Sequence changes in a nanobody directed at a bacterial acetyltransferase

The target was a bacterial acetyltransferase, represented by this sequence: MAGNTCIKCAIGIQIGSNCSISWNVTFMDSDFHPWSINGEVKETSSPIVVGDNVWIGNNVIILKGVTIGSGSIIGAGSVVTKNVPENTLVAGNPARIIHKEVSW

The starting binder was a nanobody, numbered sequentially along its chain: QVQLQESGGGLVQPGGSLRLSCAASGSFFRIVVIGWYRQVPGKERELVATIGRKGSTTFADSARGRFTISRGNAKNTVYLQMNNLKPEDTAVYYCWSLSIRREITETWGQGTQVTVSS

Folding the sequences together gives this model.
């Protein structure tokens, strides 16, 4: 991991082989405080899974419960709130699919 | 630094066609994906179509079936063929690319106006 990358882990973060993770990337597997809707306490943590051969640009935030498929590229400055399929480029806040079947 | 120059915009009647081109120039960056966004004033830019290094393509739902994206003989030129144009397609169209060298770099063109009206 490059410098200033932050892992804020409550239950688990898995990162596969041959990943490139740039500066100032944050993995947040938790909201880090409880909350509720209609009196029902909501889950605040969900694991993050990053596959193999993933490139993560600088200043990226990856939120709880996200699975990033192998071979994918996360554009710099993105906030990843949903699963990313394999070999997919996502970017933006919130991140959205820019191109499928990428290679790097 | 990669630079992008669009051309081919203009005024066209509903049902007509336009072909936009984008020429990439500049330093030796490794372009991973290149394509097109568009913007209607007062709205966010939206993806139209992209093409990858090996020729794979991705289209927004609004463009699927009507638009095609291709590369020219030189790897540095990309074309957007827009058919069956509708007034809703009126926007500024921006060429866009993503390059990887030491880091991921995004590059935008200056835009070309497409206007679809009777």
């Amino acid at each position: 991991m490059a410098g200033n990358t932050c892992i804020k882990c409550a239950i688990g973060i898995q990162i596969g082989s041959n990943c490139s993770i740039s500066w100032n990337v944050t993995f947040m597997d938790s909201d880090f405080h409880p909350w509720s809707i209609n009196g029902e306490v909501k889950e605040t943590s969900s694991p993050i899974v990053v596959g193999d051969n993933v490139w993560i640009g600088n200043n990226v935030i990856i939120l709880k419960g996200v699975t990033i498929g192998s071979g994918s590229i996360i554009g710099a400055g993105s906030v990843v709130t949903k699963n990313v399929p394999e070999n997919t480029l996502v970017a933006g806040n919130p991140a959205r699919i820019i191109h499928k079947e990428v290679s790097w | 630094q990669v630079q992008l120059q669009e051309s081919g915009g203009g005024l066209v009647q509903p049902g007509g066609s336009l072909r936009l081109s984008c020429a990439a120039s500049g330093s030796f960056f490794r372009i991973v994906v290149i394509g097109w966004y568009r913007q209607v004033p007062g709205k966010e830019r939206e993806l139209v179509a992209t093409i990858g290094r090996k020729g794979s393509t991705t289209f927004a739902d609004s463009a699927r079936g009507r638009f095609t994206i291709s590369r020219g003989n030189a790897k540095n030129t990309v074309y957007l063929q827009m058919n069956n144009l509708k007034p809703e397609d009126t926007a500024v169209y921006y060429c866009w690319s993503l390059s990887i060298r030491r880091e991921i770099t995004e590059t935008w063109g200056q835009g070309t106006q497409v206007t679809v009206s009777s």

No experiment stands behind the structures and outcomes described here; all are computed predictions.

1. The first mutant carried F29R in the binder's CDR1, where F29 had no lasting contact with the target. Predicted binding after F29R was far better than that of the starting design, and the change was kept. R29 made no lasting contact either, although binder V32 now lay against target W104 and binder S56 lost its backbone hydrogen bond to target H99. The effect may have been indirect, since these contacts did not readily explain it.

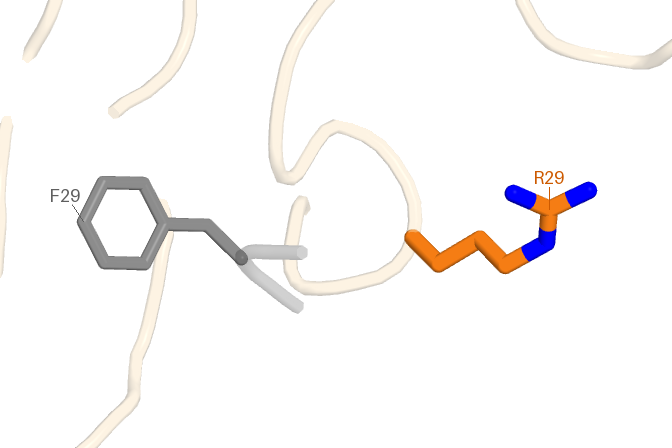
F29R, with the old binder laid onto the new pose and no target residue near enough to draw; close-ups show old side chains in gray, new ones in orange and target residues in blue. In every panel, a dashed line is a polar contact in that particular model; the discussion ignores those that don't recur across predictions.

2. T57V in CDR2 was combined with I104V in CDR3. Binder T57 had only grazed target H99, whereas I104 had rested on target W55 and G57. The pair was predicted to leave the binder binding less tightly than the best design so far, and was dropped. V57 still grazed H99, while V104 kept the isoleucine's partners and added target I73. The contacts did not account for the decline, and neither change could be singled out.

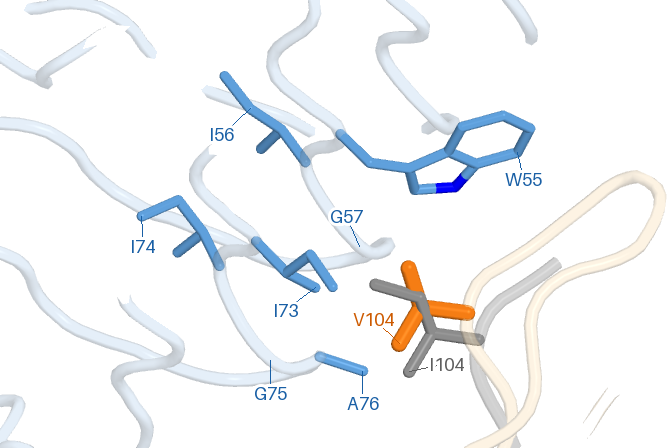
I104V with target W55, G57, I73 and their neighbours.

3. E103I and I104M altered adjacent CDR3 residues. Binder E103 had brushed target W23, W55 and N58, and I104 had rested on W55 and G57. With this mutant, binding was expected to increase relative to the best design so far, and both changes were carried forward. I103 brushed only W55, while M104 kept the earlier contacts and reached target G75. Flexible methionine may have settled better onto the backbone that glycines leave exposed, and removing a charge beside the tryptophans may also have helped.

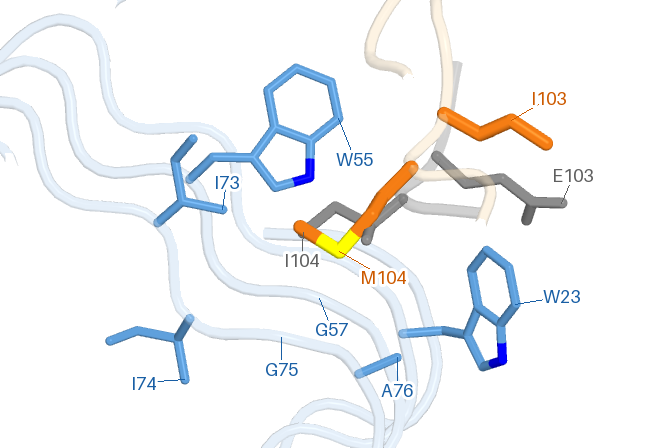
E103I and I104M with target residues including W23, W55, G57 and G75.

4. I51Y in CDR2 was paired with W96V in CDR3. Binder I51 had scarcely met target H99, while W96 had packed against target I98. Relative to the best design so far, the mutant was predicted to bind far worse, and it was discarded. Y51 remained marginal, and V96 had no stable contact. Valine was probably too short to cover I98, although the tyrosine could have added to the loss.

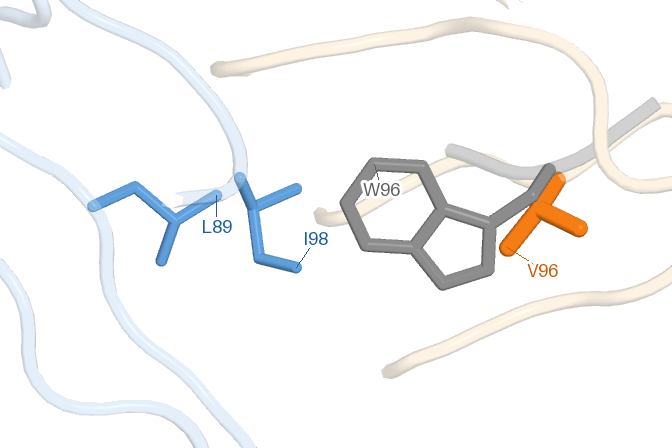
W96V with target L89 and I98.

5. V33Y in CDR1 was introduced with I51H in CDR2. Binder V33 had sat against target L89 and H99, and I51 had lightly touched H99. With these changes, the binder's predicted binding fell far below that of the best design so far, and neither was kept. The mutant could not be placed reliably on the target. Tyrosine may have overfilled the space occupied by valine, or histidine may have disturbed the binder's own packing.

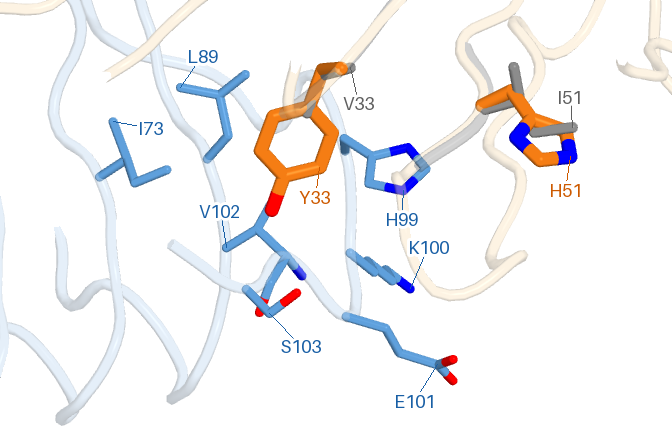
V33Y and I51H laid onto the earlier design's pose, with target I73, L89 and H99 to S103.

6. G52A added a methyl group in CDR2, where the backbone of binder G52 had hydrogen-bonded to target H99. Modelled binding after G52A was worse than that of the best design so far, so glycine stayed. A52 pressed against H99 without that bond, although binder S56 regained its own backbone bond to the histidine. Even a small side chain apparently interfered with the close approach that glycine allowed.

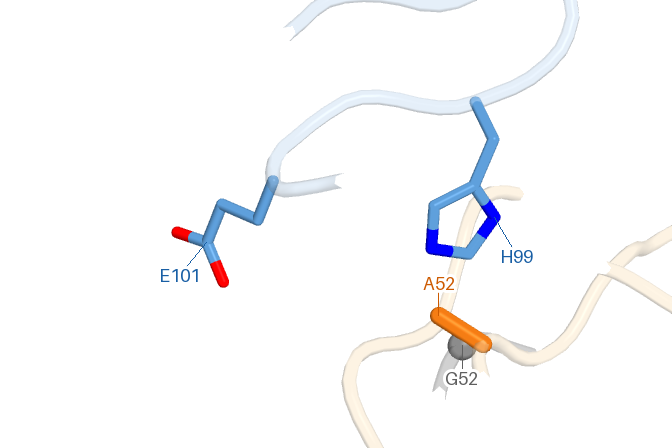
G52A with target H99 and E101.

7. T57K in CDR2 was tried with I100F in CDR3. Binder T57 had grazed target H99, and I100 had lain against target W55 and I73. By prediction, these changes left the binder binding far less tightly than the best design so far, and both were set aside. K57 remained peripheral, while F100 kept W55 but exchanged I73 for target W104. The rigid ring may have fitted less well than a branched aliphatic chain, though its effect was not separated from that of the lysine.

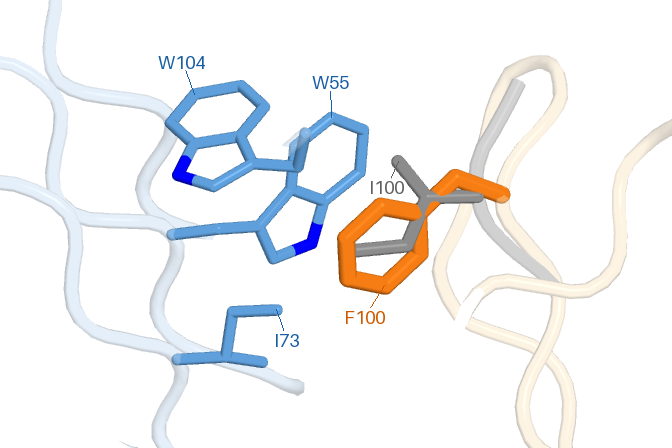
I100F with target W55, I73 and W104.

8. V33Y was next made alone, replacing the binder valine that sat against target L89 and H99. Binding was expected to decrease sharply relative to the best design so far, and valine was retained. Again no dependable bound structure emerged. The tyrosine was thus sufficient for a large predicted loss without I51H, most plausibly because the site lacked room for it.

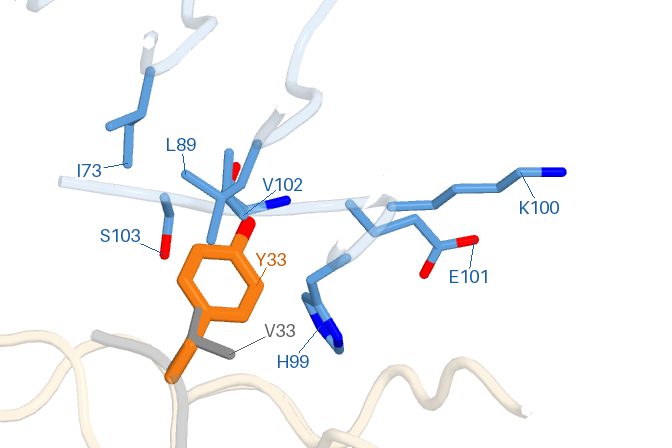
V33Y laid onto the earlier design's pose, with target L89, H99 and nearby residues.

9. L98P replaced a CDR3 leucine that had leaned on target L89. Compared with the best design so far, L98P was computed to bind worse, and it was not adopted. P98 hardly reached L89, and the binder shifted. Binder S99 and I100 formed backbone hydrogen bonds with the backbone of target A76, but binder M104 left target W55 and G57, and binder S56 left target E101. The new bonds seemingly did not repay the lost packing.

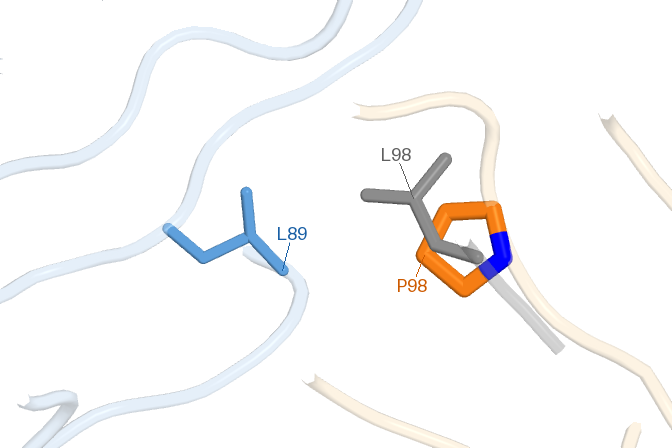
L98P with target L89, the old binder laid onto the new pose.

10. V32N in CDR1 accompanied G52D in CDR2. Binder V32 had rested on target W104, and G52 had made its backbone hydrogen bond to target H99. In predicted binding, this mutant ranked far below the best design so far, and it was abandoned. Its placement was too uncertain for contacts to be assigned. Since even alanine had been unfavourable at position 52, aspartate probably crowded that site, although a polar residue at position 32 may also have been costly.

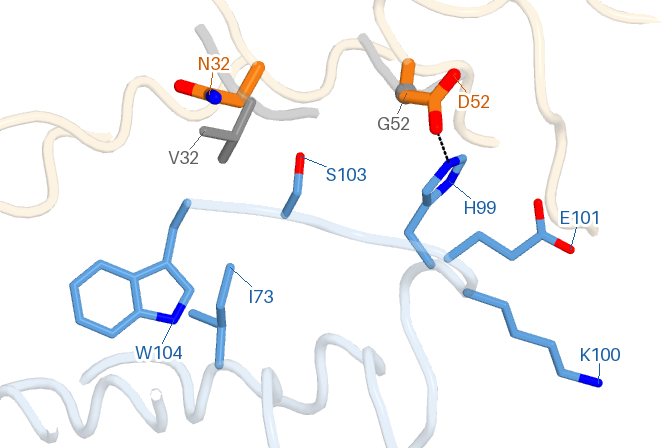
G52D and V32N with target residues including H99, E101 and W104.

11. S56Y in CDR2 was combined with I100P in CDR3. Binder S56 had hydrogen-bonded to target H99 and contacted E101, while I100 had lain against target W55 and I73. Computed binding after these changes was far worse than that of the best design so far, and neither was retained. No reliable complex was obtained. Tyrosine could have disrupted the bonding around H99, or proline could have distorted CDR3, and the mutant did not distinguish the two.

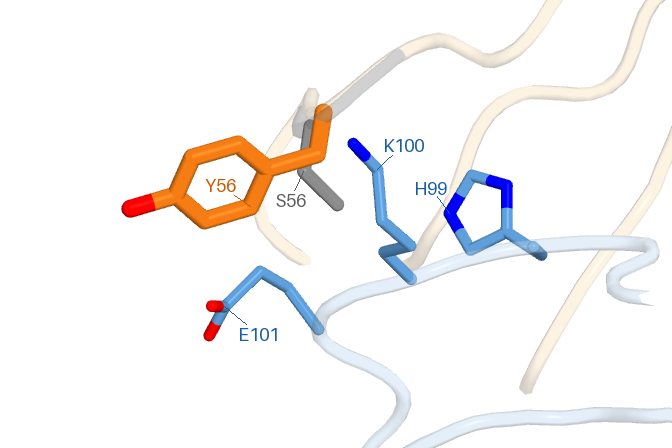
S56Y with target H99, K100 and E101.

12. T58Y in CDR2 was made together with I100L in CDR3. Binder T58 had packed against target H99 and hydrogen-bonded to both H99 and the backbone of K100; I100 had contacted target W55 and I73. The pair was predicted to leave the binder binding more tightly than the best design so far, and was carried forward. Y58 gave up the hydrogen bonds but lay along target I97, I98, H99 and K100. L100 kept the isoleucine's partners and added target W104, and binder S56 recovered its backbone bond to H99. Broader packing probably outweighed the lost bonds, though neither change could be credited alone.

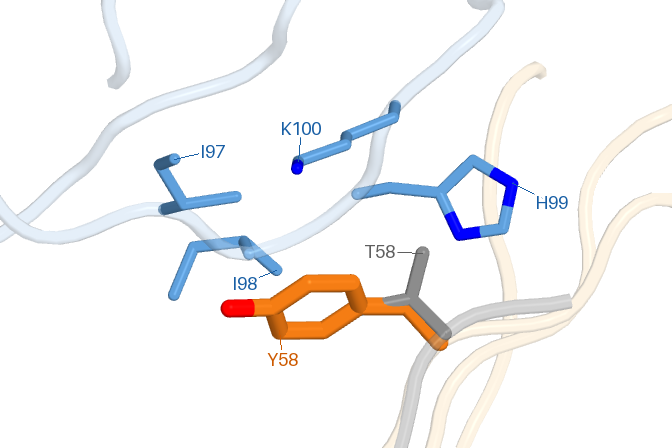
T58Y with target I97, I98, H99 and K100.

13. T50H and Y58S both fell in CDR2. Binder T50 had packed against target H99 and hydrogen-bonded to it and to the backbone of I98, while Y58 had covered target I97 to K100. For this mutant, binding was expected to drop greatly relative to the best design so far, and both changes were rejected. The binder's position could not be modelled with confidence. Histidine may have been too large for the threonine's site, and serine too small to replace the tyrosine's surface.

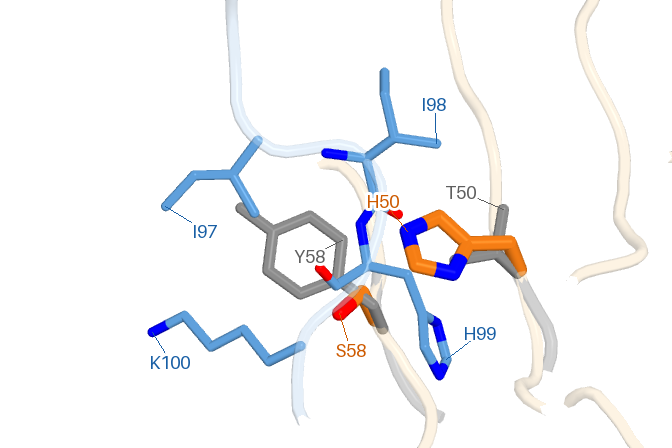
T50H and Y58S laid onto the earlier design's pose, with target I97 to K100.

14. L100F changed only the CDR3 leucine that had contacted target W55, I73 and W104. Relative to the best design so far, L100F was predicted to bind far worse, so leucine remained. F100 held only W55, and binder M104 gained target I73 while losing A76. As in mutant 7, phenylalanine failed to engage I73, suggesting that shape mattered here as well as hydrophobicity.

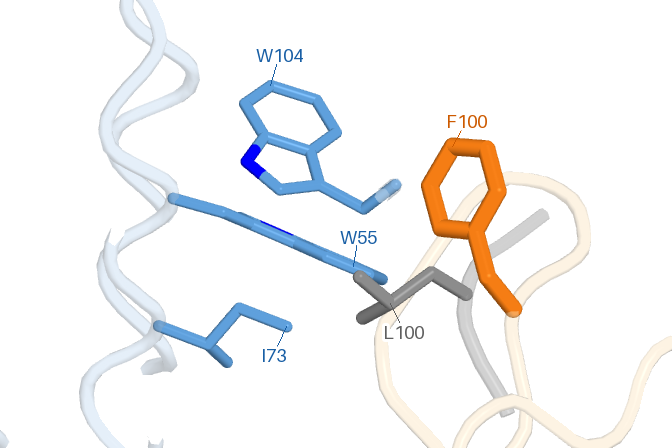
L100F with target W55, I73 and W104.

15. F28I altered a CDR1 residue that had made no persistent contact with the target. With F28I, the binder ranked roughly alongside the best design so far in predicted binding, and the change was not taken up. I28 likewise stayed clear of the target, as might be expected of a position with little part in the interface.

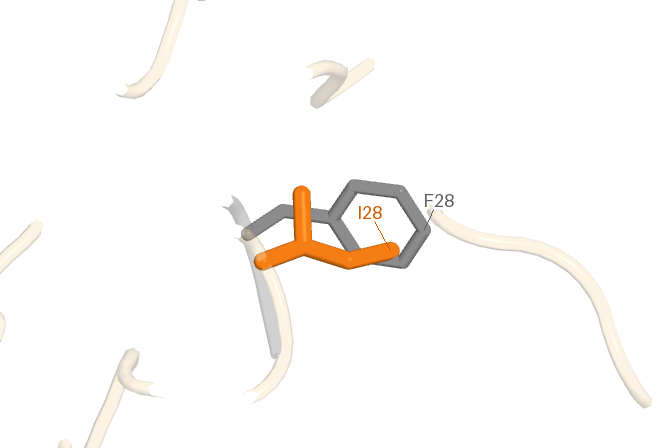
F28I, with no target residue near enough to draw.

16. V32T in CDR1 was paired with L98M in CDR3. Binder V32 had by then only brushed target I73 and S103, while L98 had leaned on target L89. Predicted binding after these changes was worse than that of the best design so far, and they were dropped. T32 and M98 kept the same partners, so the contacts offered no explanation. Added polarity at position 32 or a looser fit at position 98 remained possibilities.

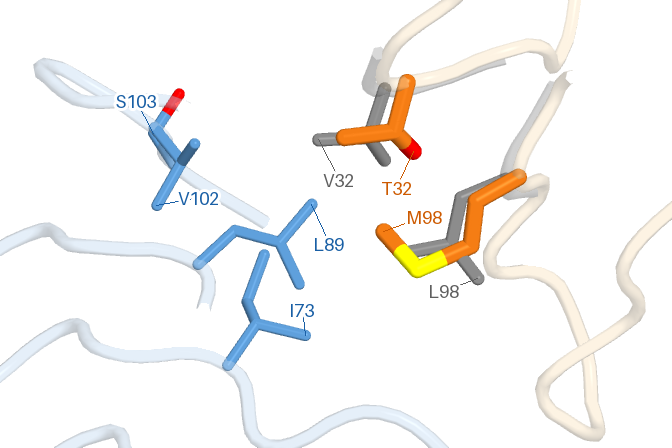
L98M and V32T with target I73, L89, V102 and S103.

The best design overall was mutant 12, which carried F29R, T58Y, I100L, E103I and I104M and was predicted to bind far better than the starting nanobody, with a confidently modelled interface. Its sequence was: QVQLQESGGGLVQPGGSLRLSCAASGSFRRIVVIGWYRQVPGKERELVATIGRKGSTYFADSARGRFTISRGNAKNTVYLQMNNLKPEDTAVYYCWSLSLRRIMTETWGQGTQVTVSS

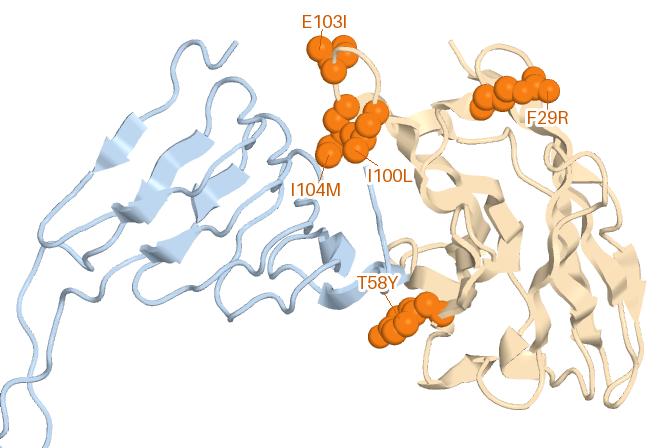
The whole final complex, with the target in pale blue, the binder in pale orange and side chains that differ from the start as orange spheres.

Taken together, the predictions favoured a binder that fitted closely around target L89 and the strand from I97 to K100. Target H99 was best served by small binder residues, with T50, G52 and S56 supplying hydrogen bonds and V33 supplying compact packing. Larger side chains suited the surrounding surface, where binder L47 and W96 covered target I98, binder L98 met target L89, and binder Y58 lay along the strand.

At the patch formed by target W23, W55, G57, I73 to A76 and W104, the predictions favoured nonpolar, non-aromatic CDR3 side chains, namely binder L100, I103 and M104, although these, like Y58, entered only through paired changes. They also strongly favoured arginine over phenylalanine at binder position 29, for reasons that remained unclear. The clearest binder changes to avoid were tyrosine at 33, even a small side chain at 52, proline at 98 and phenylalanine at 100. Evidence from paired changes also argued, less firmly, against enlarging binder T50 or S56 and against shrinking Y58 or W96.